The starting design was a 75-residue helical minibinder against the serine/threonine-protein kinase RsbW from Cellulomonas.

Target sequence: MPPDVRVRVPLDGDDAAGALGRVHAALTELWRAAPDVAEVDRIAVETAVVEVAGNVVEHGADGLWHGGGLEVRVDADAVVALLDHDGPVPVIDMDAPMPGVEAESGRGLPLTRVLVRLELGPHDGGVRWSLTRPRHP

Starting binder: GDEALADIRQLNRGSRPAFDNGQNSPSLRGIRRDYRAIKVIYAENRDEFSEEESEEIEEMLRELEEMLEEIERLQ

Backbone model:
Amino acid sequence: MPPDVRVRVPLDGDDAAGALGRVHAALTELWRAAPDVAEVDRIAVETAVVEVAGNVVEHGADGLWHGGGLEVRVDADAVVALLDHDGPVPVIDMDAPMPGVEAESGRGLPLTRVLVRLELGPHDGGVRWSLTRPRHP
Amino acid sequence: GDEALADIRQLNRGSRPAFDNGQNSPSLRGIRRDYRAIKVIYAENRDEFSEEESEEIEEMLRELEEMLEEIERLQ
Repeated sequence: MPPDVRVRVPLDGDDAAGALGRVHAALTELWRAAPDVAEVDRIAVETAVVEVAGNVVEHGADGLWHGGGLEVRVDADAVVALLDHDGPVPVIDMDAPMPGVEAESGRGLPLTRVLVRLELGPHDGGVRWSLTRPRHP
Repeated sequence: GDEALADIRQLNRGSRPAFDNGQNSPSLRGIRRDYRAIKVIYAENRDEFSEEESEEIEEMLRELEEMLEEIERLQ
């Protein structure tokens, strides 16, 4: 399979429901185009991307996506998702342990780090979330 | 191994009925997220679990599947 199977989805101006709907639609197209990605890897990527995208919108001052979108690429060895948005890089405790039952709402990012390699940093005057899932054979 | 099982048990405990926080939509999304995460962790670490531990995890997954199917039927 060519290493450049990918989808790119602008999300600028979307609220949470719109953003997640477009993310879901884009991933459905991606899996159709790359049918050899293992189901466990698809589930991991979808779960992680949805969680990060929801976090971006929910923590925005106006509840909208600004300055970017989503790109997901299927390589021979990995699935790579890149989420871009405006603003300063968020200050997040990437070492926080998974919280207990009473802290259900805070479990999303620690869980995302279990499913994918998660990196966050500045990109082109904004922010990029990089999610990498090594592929199962 | 032990960390994977602890994560699975913690996710299962956190996936109590959808109305714990008084909001149905975020609880449903949280349950679905946690269910999918358990499936991934279990699949990746299958060889590290005893038969008893595997039976425990599979029962958790069946219970969560039933919960999700019930919620989807009502919507």

The binder's first helix lay along the target's Met98–Val101 loop. Its second helix covered a nonpolar patch, including target Ile43, Leu111 and Leu115, with salt bridges around it. All structures and binding effects here are computed rather than measured, and may be mistaken.

Substitutions are always in the binder, and each variant was compared with its parent, the best design up to then.

## Variant 1

Asp7→Gln + Arg29→Ile + Ile41→Asn replaced residues that touched target Met98, Glu58 and Val114, respectively. The variant was predicted to bind much worse, with no reliable placement. Losing a salt bridge and a nonpolar contact together may explain this.

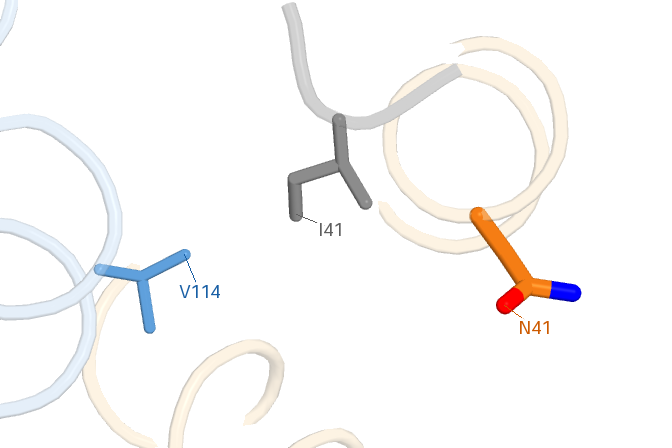
Ile41→Asn near target Val114, overlaid on the parent's pose, with the old side chain gray, the new orange and target residues blue. The close-ups each come from a single predicted structure, whose polar contacts are dashed; the text counts only contacts that most of the models share.

## Variant 2

In Asp7→Leu + Gly14→Ala + Lys39→Leu, the aspartate had rested on target Met98, while the other two only grazed the target. Predicted binding improved greatly, and this became the parent.

Leu7 now lay against target Val114, while Ala14 and Leu39 stayed marginal. Binder Leu11 lost target Met98, and binder Asp34 lost its salt bridge to target Arg107. Trading a charge for nonpolar packing plausibly outweighed those losses, though no substitution was isolated.

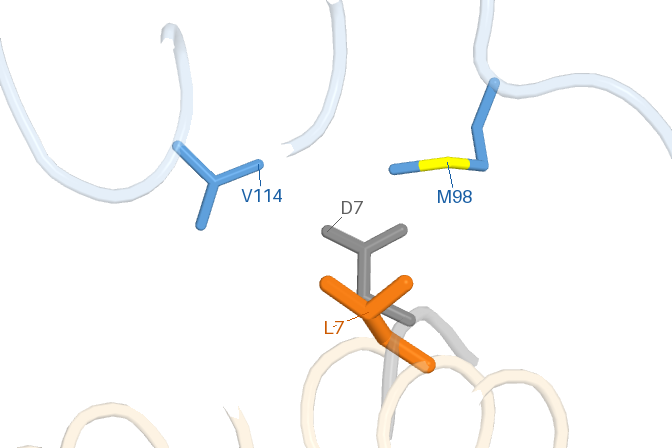
Asp7→Leu with target Met98 and Val114.

## Variant 3

Ile41→Val shortened a side chain resting on target Val114. Predicted binding was essentially unchanged, so the parent stayed. Valine only brushed Val114, and binder Arg33 and Ala37 lost contact with target Thr47 and Leu115, respectively. Close packing at position 41 seemed dispensable.

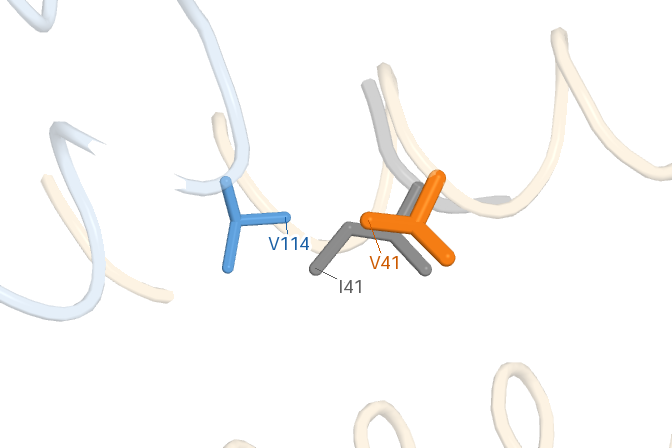
Ile41→Val beside target Val114.

## Variant 4

Val40→Arg replaced a binder valine nestled among the target's own Val40, Ile43, Ala44 and Leu115. This was predicted to destabilize the complex severely. No dependable binding mode emerged, probably because a long, charged side chain suits such a small nonpolar pocket poorly.

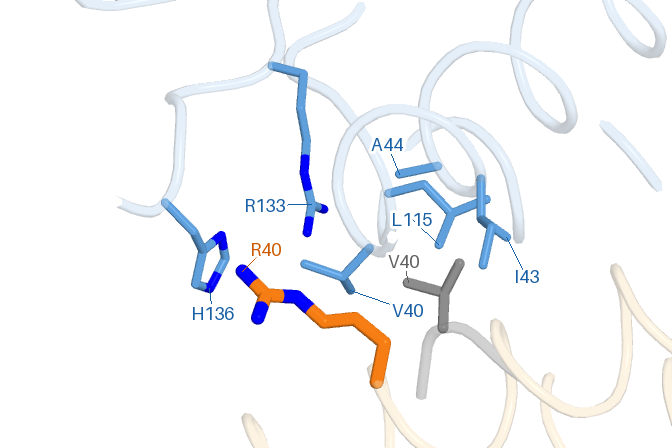
Val40→Arg among target Val40, Ile43, Ala44 and Leu115.

## Variant 5

Next came Asn24→Tyr + Arg33→Lys + Ala43→Leu. Asn24 had no lasting target contact, and Ala43 touched target Val40. Arg33 paired with target Glu51 and lay against Thr47, Gly108 and Leu111, near the like-charged Arg107. The variant was predicted to bind worse.

Lys33 kept Glu51 and Leu111 but lost Thr47 and Gly108, while Tyr24 and Leu43 added no contacts. Arginine's broad, flat tip may fill this site better, although the other substitutions could have contributed.

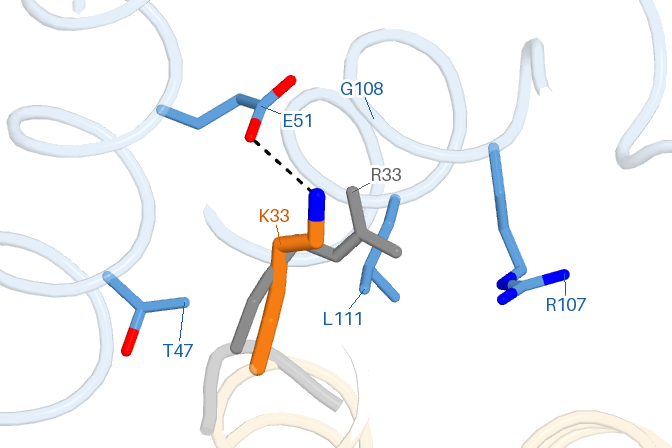
Arg33→Lys with target Thr47, Glu51, Arg107, Gly108 and Leu111.

## Variant 6

Gln10→Ser + Asn24→Arg + Ala43→Glu changed a glutamine hydrogen-bonded to the backbone of target Pro99, a free loop residue, and the alanine touching target Val40. Predicted binding stayed about level, and the parent was kept.

Ser10 and Arg24 skimmed target Val101 and Glu104, respectively, and Glu43 still met target Val40. The lost hydrogen bond was apparently either minor or compensated.

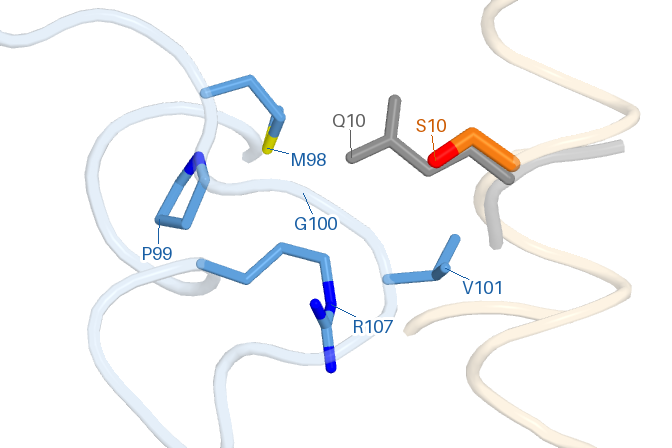
Gln10→Ser beside target Met98, Pro99, Gly100 and Val101.

## Variant 7

Leu11→Ala + Arg29→Asn + Arg33→Lys altered three contacts. Leu11 had touched target Leu111, Arg29 target Leu20 and Glu58, and Arg33 the site around target Glu51. Much worse binding was predicted, and the binder had no clear position. Shortening all three side chains probably removed too much support.

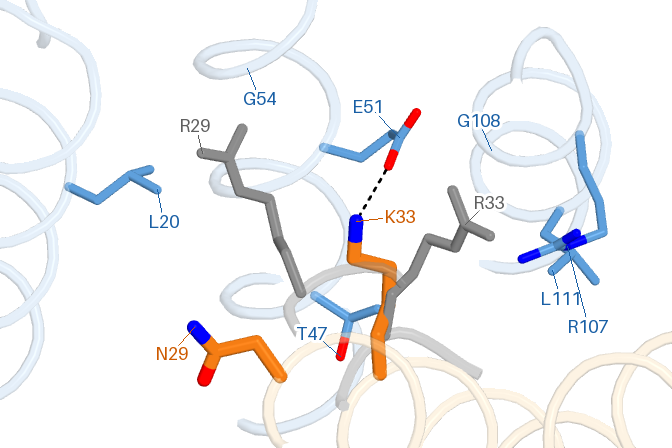
Arg33→Lys and Arg29→Asn near target Leu20, Thr47, Glu51 and Leu111.

## Variant 8

Leu7→Lys exchanged the leucine lying on target Val114. The complex was predicted to be less stable. Lysine still reached Val114, and binder Ser27 and Asp34 gained polar contacts with target Glu104 and Arg107, respectively. These did not compensate, suggesting that position 7 prefers an uncharged, nonpolar side chain.

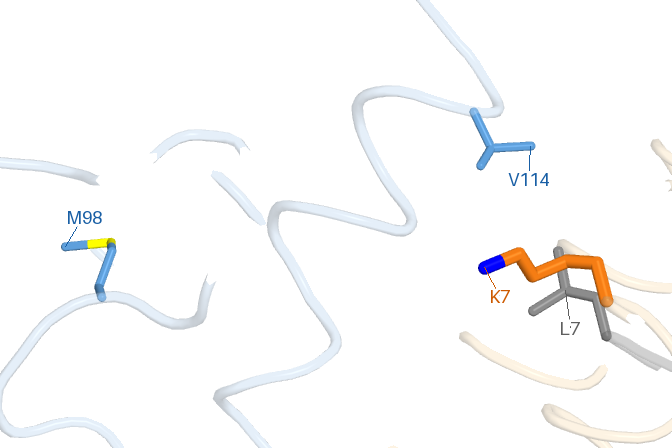
Leu7→Lys with target Met98 and Val114.

## Variant 9

In Ala14→Glu + Arg29→Phe + Val40→Trp, the original residues had grazed target Arg107, paired with target Glu58 and filled the nonpolar pocket, respectively. Predicted binding fell sharply, leaving no trustworthy arrangement. Tryptophan was probably too bulky for the pocket, but the missing Arg29 charge could also have mattered.

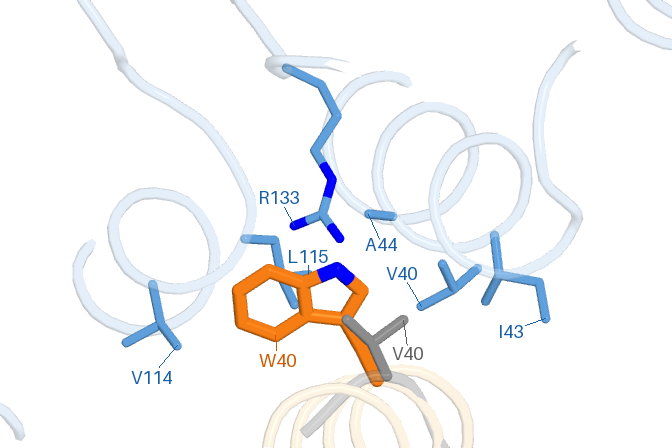
Val40→Trp overlaid on the parent's pose, near target Val40, Ile43, Ala44 and Leu115.

## Variant 10

Val40→Lys + Ser54→Arg + Leu74→Ala changed the pocket valine and two third-helix residues away from the interface. The variant was predicted to bind far worse and could not be placed reliably. Burying a charge was the likeliest cause, as with arginine, though effects on the binder's fold remained possible.

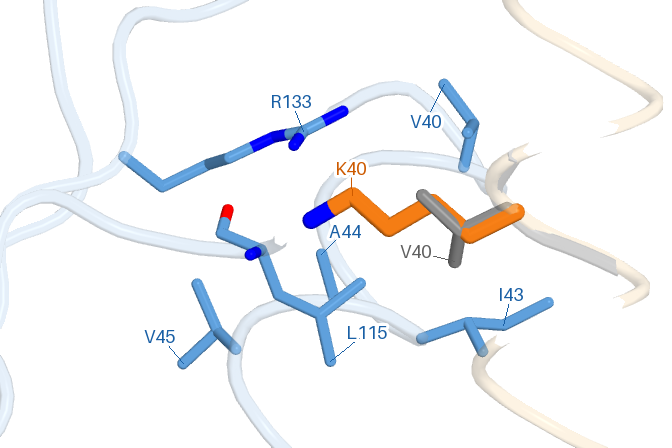
Val40→Lys overlaid on the parent's pose, near target Val40, Ile43, Ala44 and Leu115.

## Variant 11

Arg36→Lys swapped a residue leaning on target Ile43. It made no appreciable difference to predicted binding and was not carried forward. Lysine touched both Ile43 and Thr47 of the target, so either long side chain could apparently supply the packing.

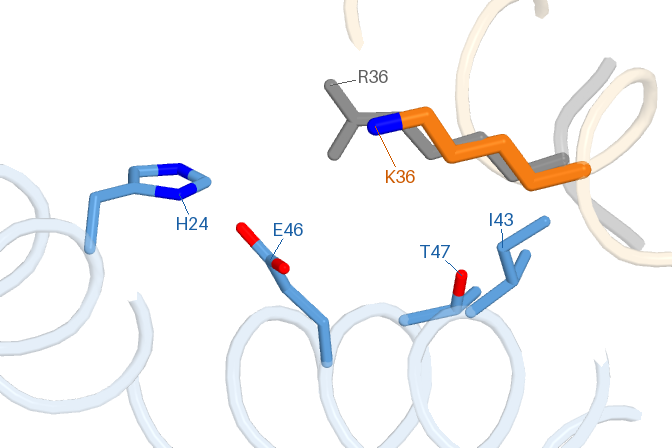
Arg36→Lys with target His24, Ile43, Glu46 and Thr47.

## Variant 12

Arg33→Ala + Asp34→Asn + Val40→Lys replaced the partner of target Glu51, an aspartate skimming target Arg107 and Leu111, and the pocket valine. Strong destabilization was predicted, with no settled binding mode. Losing the salt bridge and charging the pocket were both plausible causes.

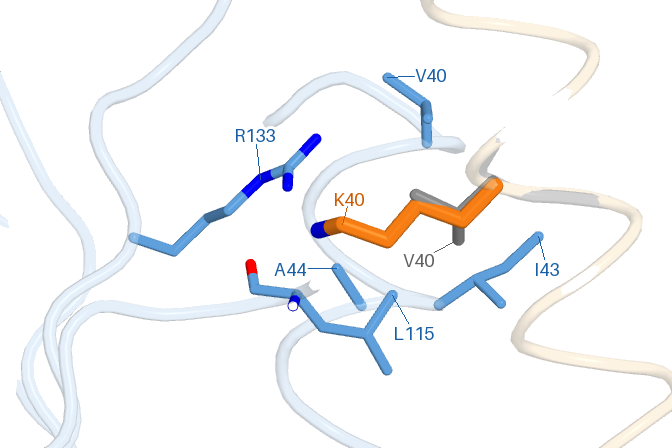
Val40→Lys overlaid on the parent's pose, with target Ile43, Ala44, Leu115 and Arg133.

## Variant 13

With Arg29→Ala + Ile41→Trp + Glu44→Gln, the residues replaced had contacted target Leu20 and Glu58, Val114, and Arg133, respectively. This variant was predicted to bind much worse, and its placement was uncertain. Two salt-bridging charges disappeared as a bulky ring arrived, and their effects could not be separated.

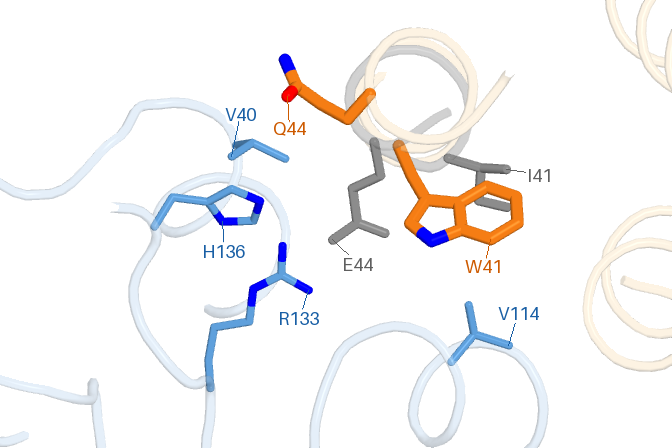
Glu44→Gln and Ile41→Trp near target Val114, Arg133 and His136.

## Variant 14

Leu7→Gly removed the side chain covering target Val114. Predicted binding became far worse. Glycine made no lasting contact, and binder Ala37 and Ala43 lost target Leu115 and Val40, respectively. Leucine therefore seemed to help seat the wider interface, and glycine may also have loosened the helix.

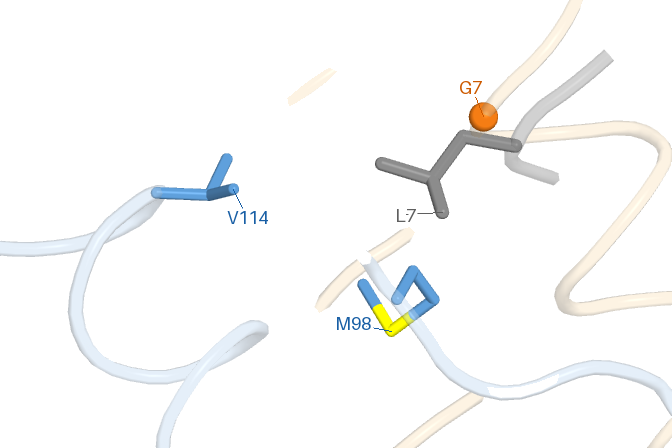
Leu7→Gly with target Met98 and Val114.

## Variant 15

Ala14→Leu + Arg29→His + Val40→Thr revisited the residues beside target Arg107, opposite target Glu58 and inside the pocket. The combination was predicted to destabilize the complex greatly.

Leu14 gained packing against target Val101 and Arg107, and His29 hydrogen-bonded to target Glu51, but the Glu58 salt bridge was gone. Thr40 kept only target Val40 and Leu115. The losses apparently outweighed the gains.

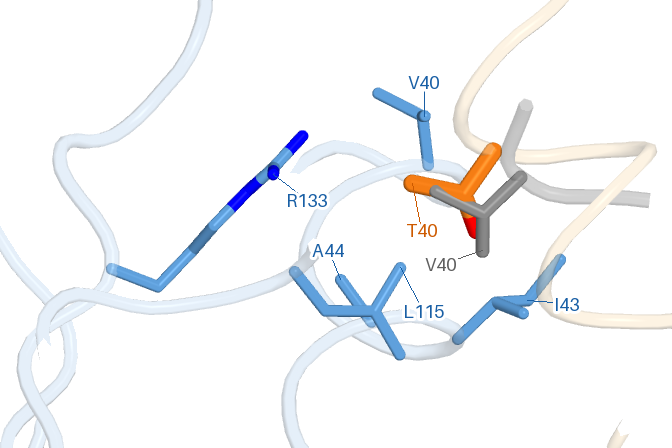
Val40→Thr among target Val40, Ile43, Ala44 and Leu115.

## Variant 16

Val40→Thr alone exchanged one methyl group of the pocket valine for a hydroxyl. Predicted binding was far worse. Threonine again lost target Ile43 and Ala44, so this substitution could account for the previous result by itself. Since the two residues are nearly the same shape, the pocket probably penalizes polarity even when the size fits.

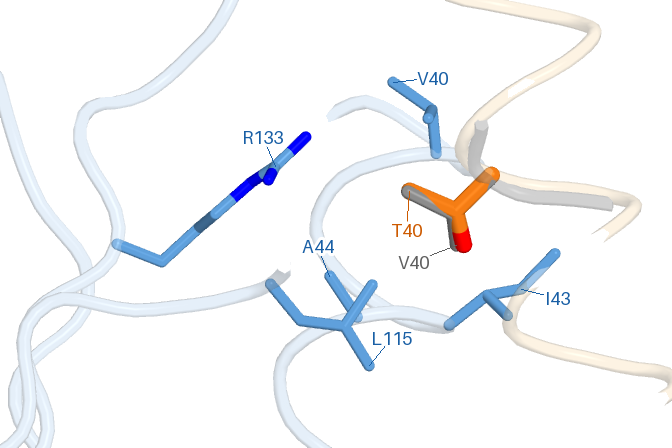
Val40→Thr with target Val40, Ile43, Ala44, Leu115 and Arg133.

## Variant 17

Glu44→Ala replaced the glutamate paired with target Arg133. The variant was predicted to bind worse. Alanine made no lasting target contact, which suggests that this salt bridge beside the pocket contributed usefully.

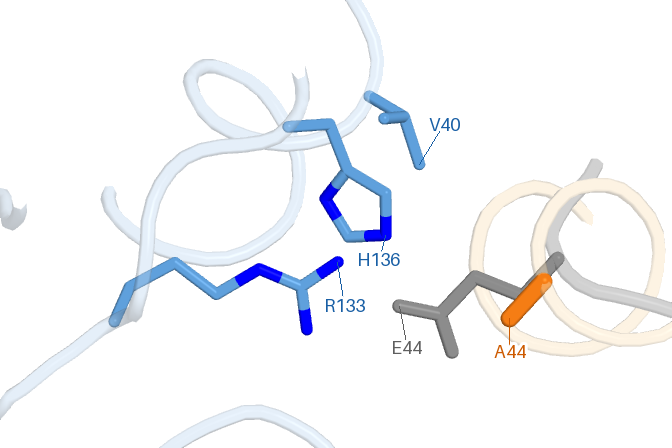
Glu44→Ala with target Val40, Arg133 and His136.

## Variant 18

Arg13→Glu + Val40→Lys + Glu59→Arg changed a residue resting on target Val101, the pocket valine and a third-helix residue off the interface. A large loss of binding was predicted, with no credible placement. Lysine in the pocket was again the main suspect, so little could be learned about the charge reversals.

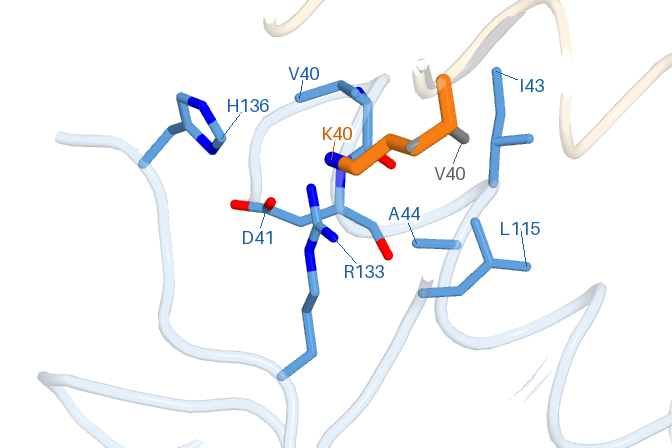
Val40→Lys overlaid on the parent's pose, near target Val40, Asp41, Ile43, Ala44 and Leu115.

## Variant 19

Pro17→Leu replaced a first-helix proline that had no lasting target contact. It was predicted to bind better and was carried forward.

Leu17 lay against target Glu102, and binder Ala14 and Arg33 both gained packing on target Arg107. Leucine probably extended the interface along the target's loop, and removing proline may also have made the helix more regular.

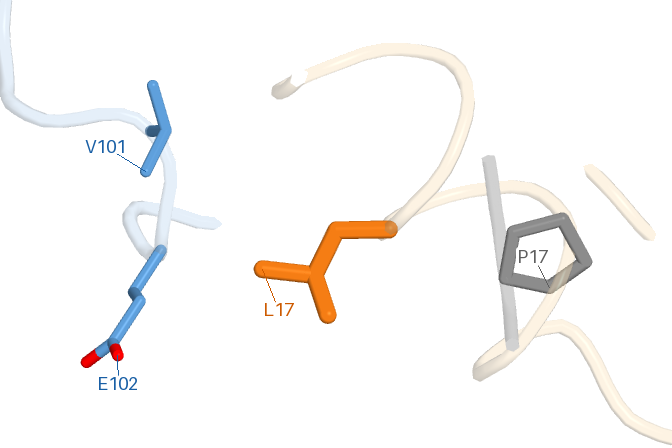
Pro17→Leu beside target Val101 and Glu102.

## The resulting design

The best design overall combined Asp7→Leu + Gly14→Ala + Lys39→Leu + Pro17→Leu. It was predicted to bind far better than the start, with a confidently modelled interface.

Final binder: GDEALALIRQLNRASRLAFDNGQNSPSLRGIRRDYRAILVIYAENRDEFSEEESEEIEEMLRELEEMLEEIERLQ

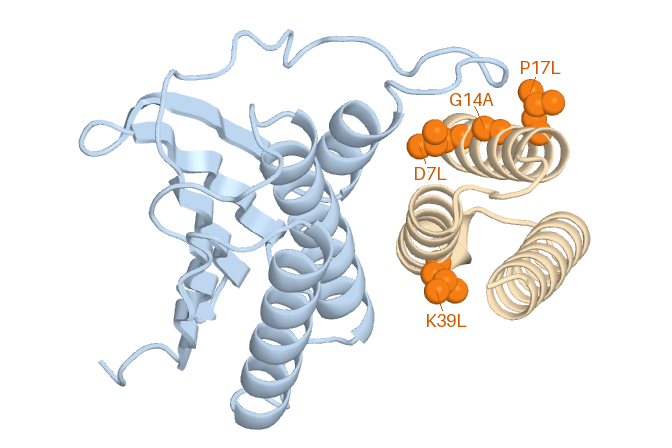
The whole final complex, with the target pale blue, the binder pale orange and side chains that differ from the start as orange spheres.

The predictions favored a small nonpolar side chain at binder position 40, where valine fitted among target Val40, Ile43, Ala44 and Leu115. They also favored leucine at position 7, against target Val114, and at 17, against target Glu102.

Around that packing, they supported keeping binder Glu44 opposite target Arg133. Binder Arg29 and Arg33, paired with target Glu58 and Glu51, and Leu11, on target Leu111, also seemed worth keeping, though they were changed only in combinations. Lysine at 36 and valine at 41 were tolerated.

The choices to avoid, by these predictions, were charged, polar and probably bulky residues at position 40, lysine or glycine at 7, and loss of the acidic side chain at 44.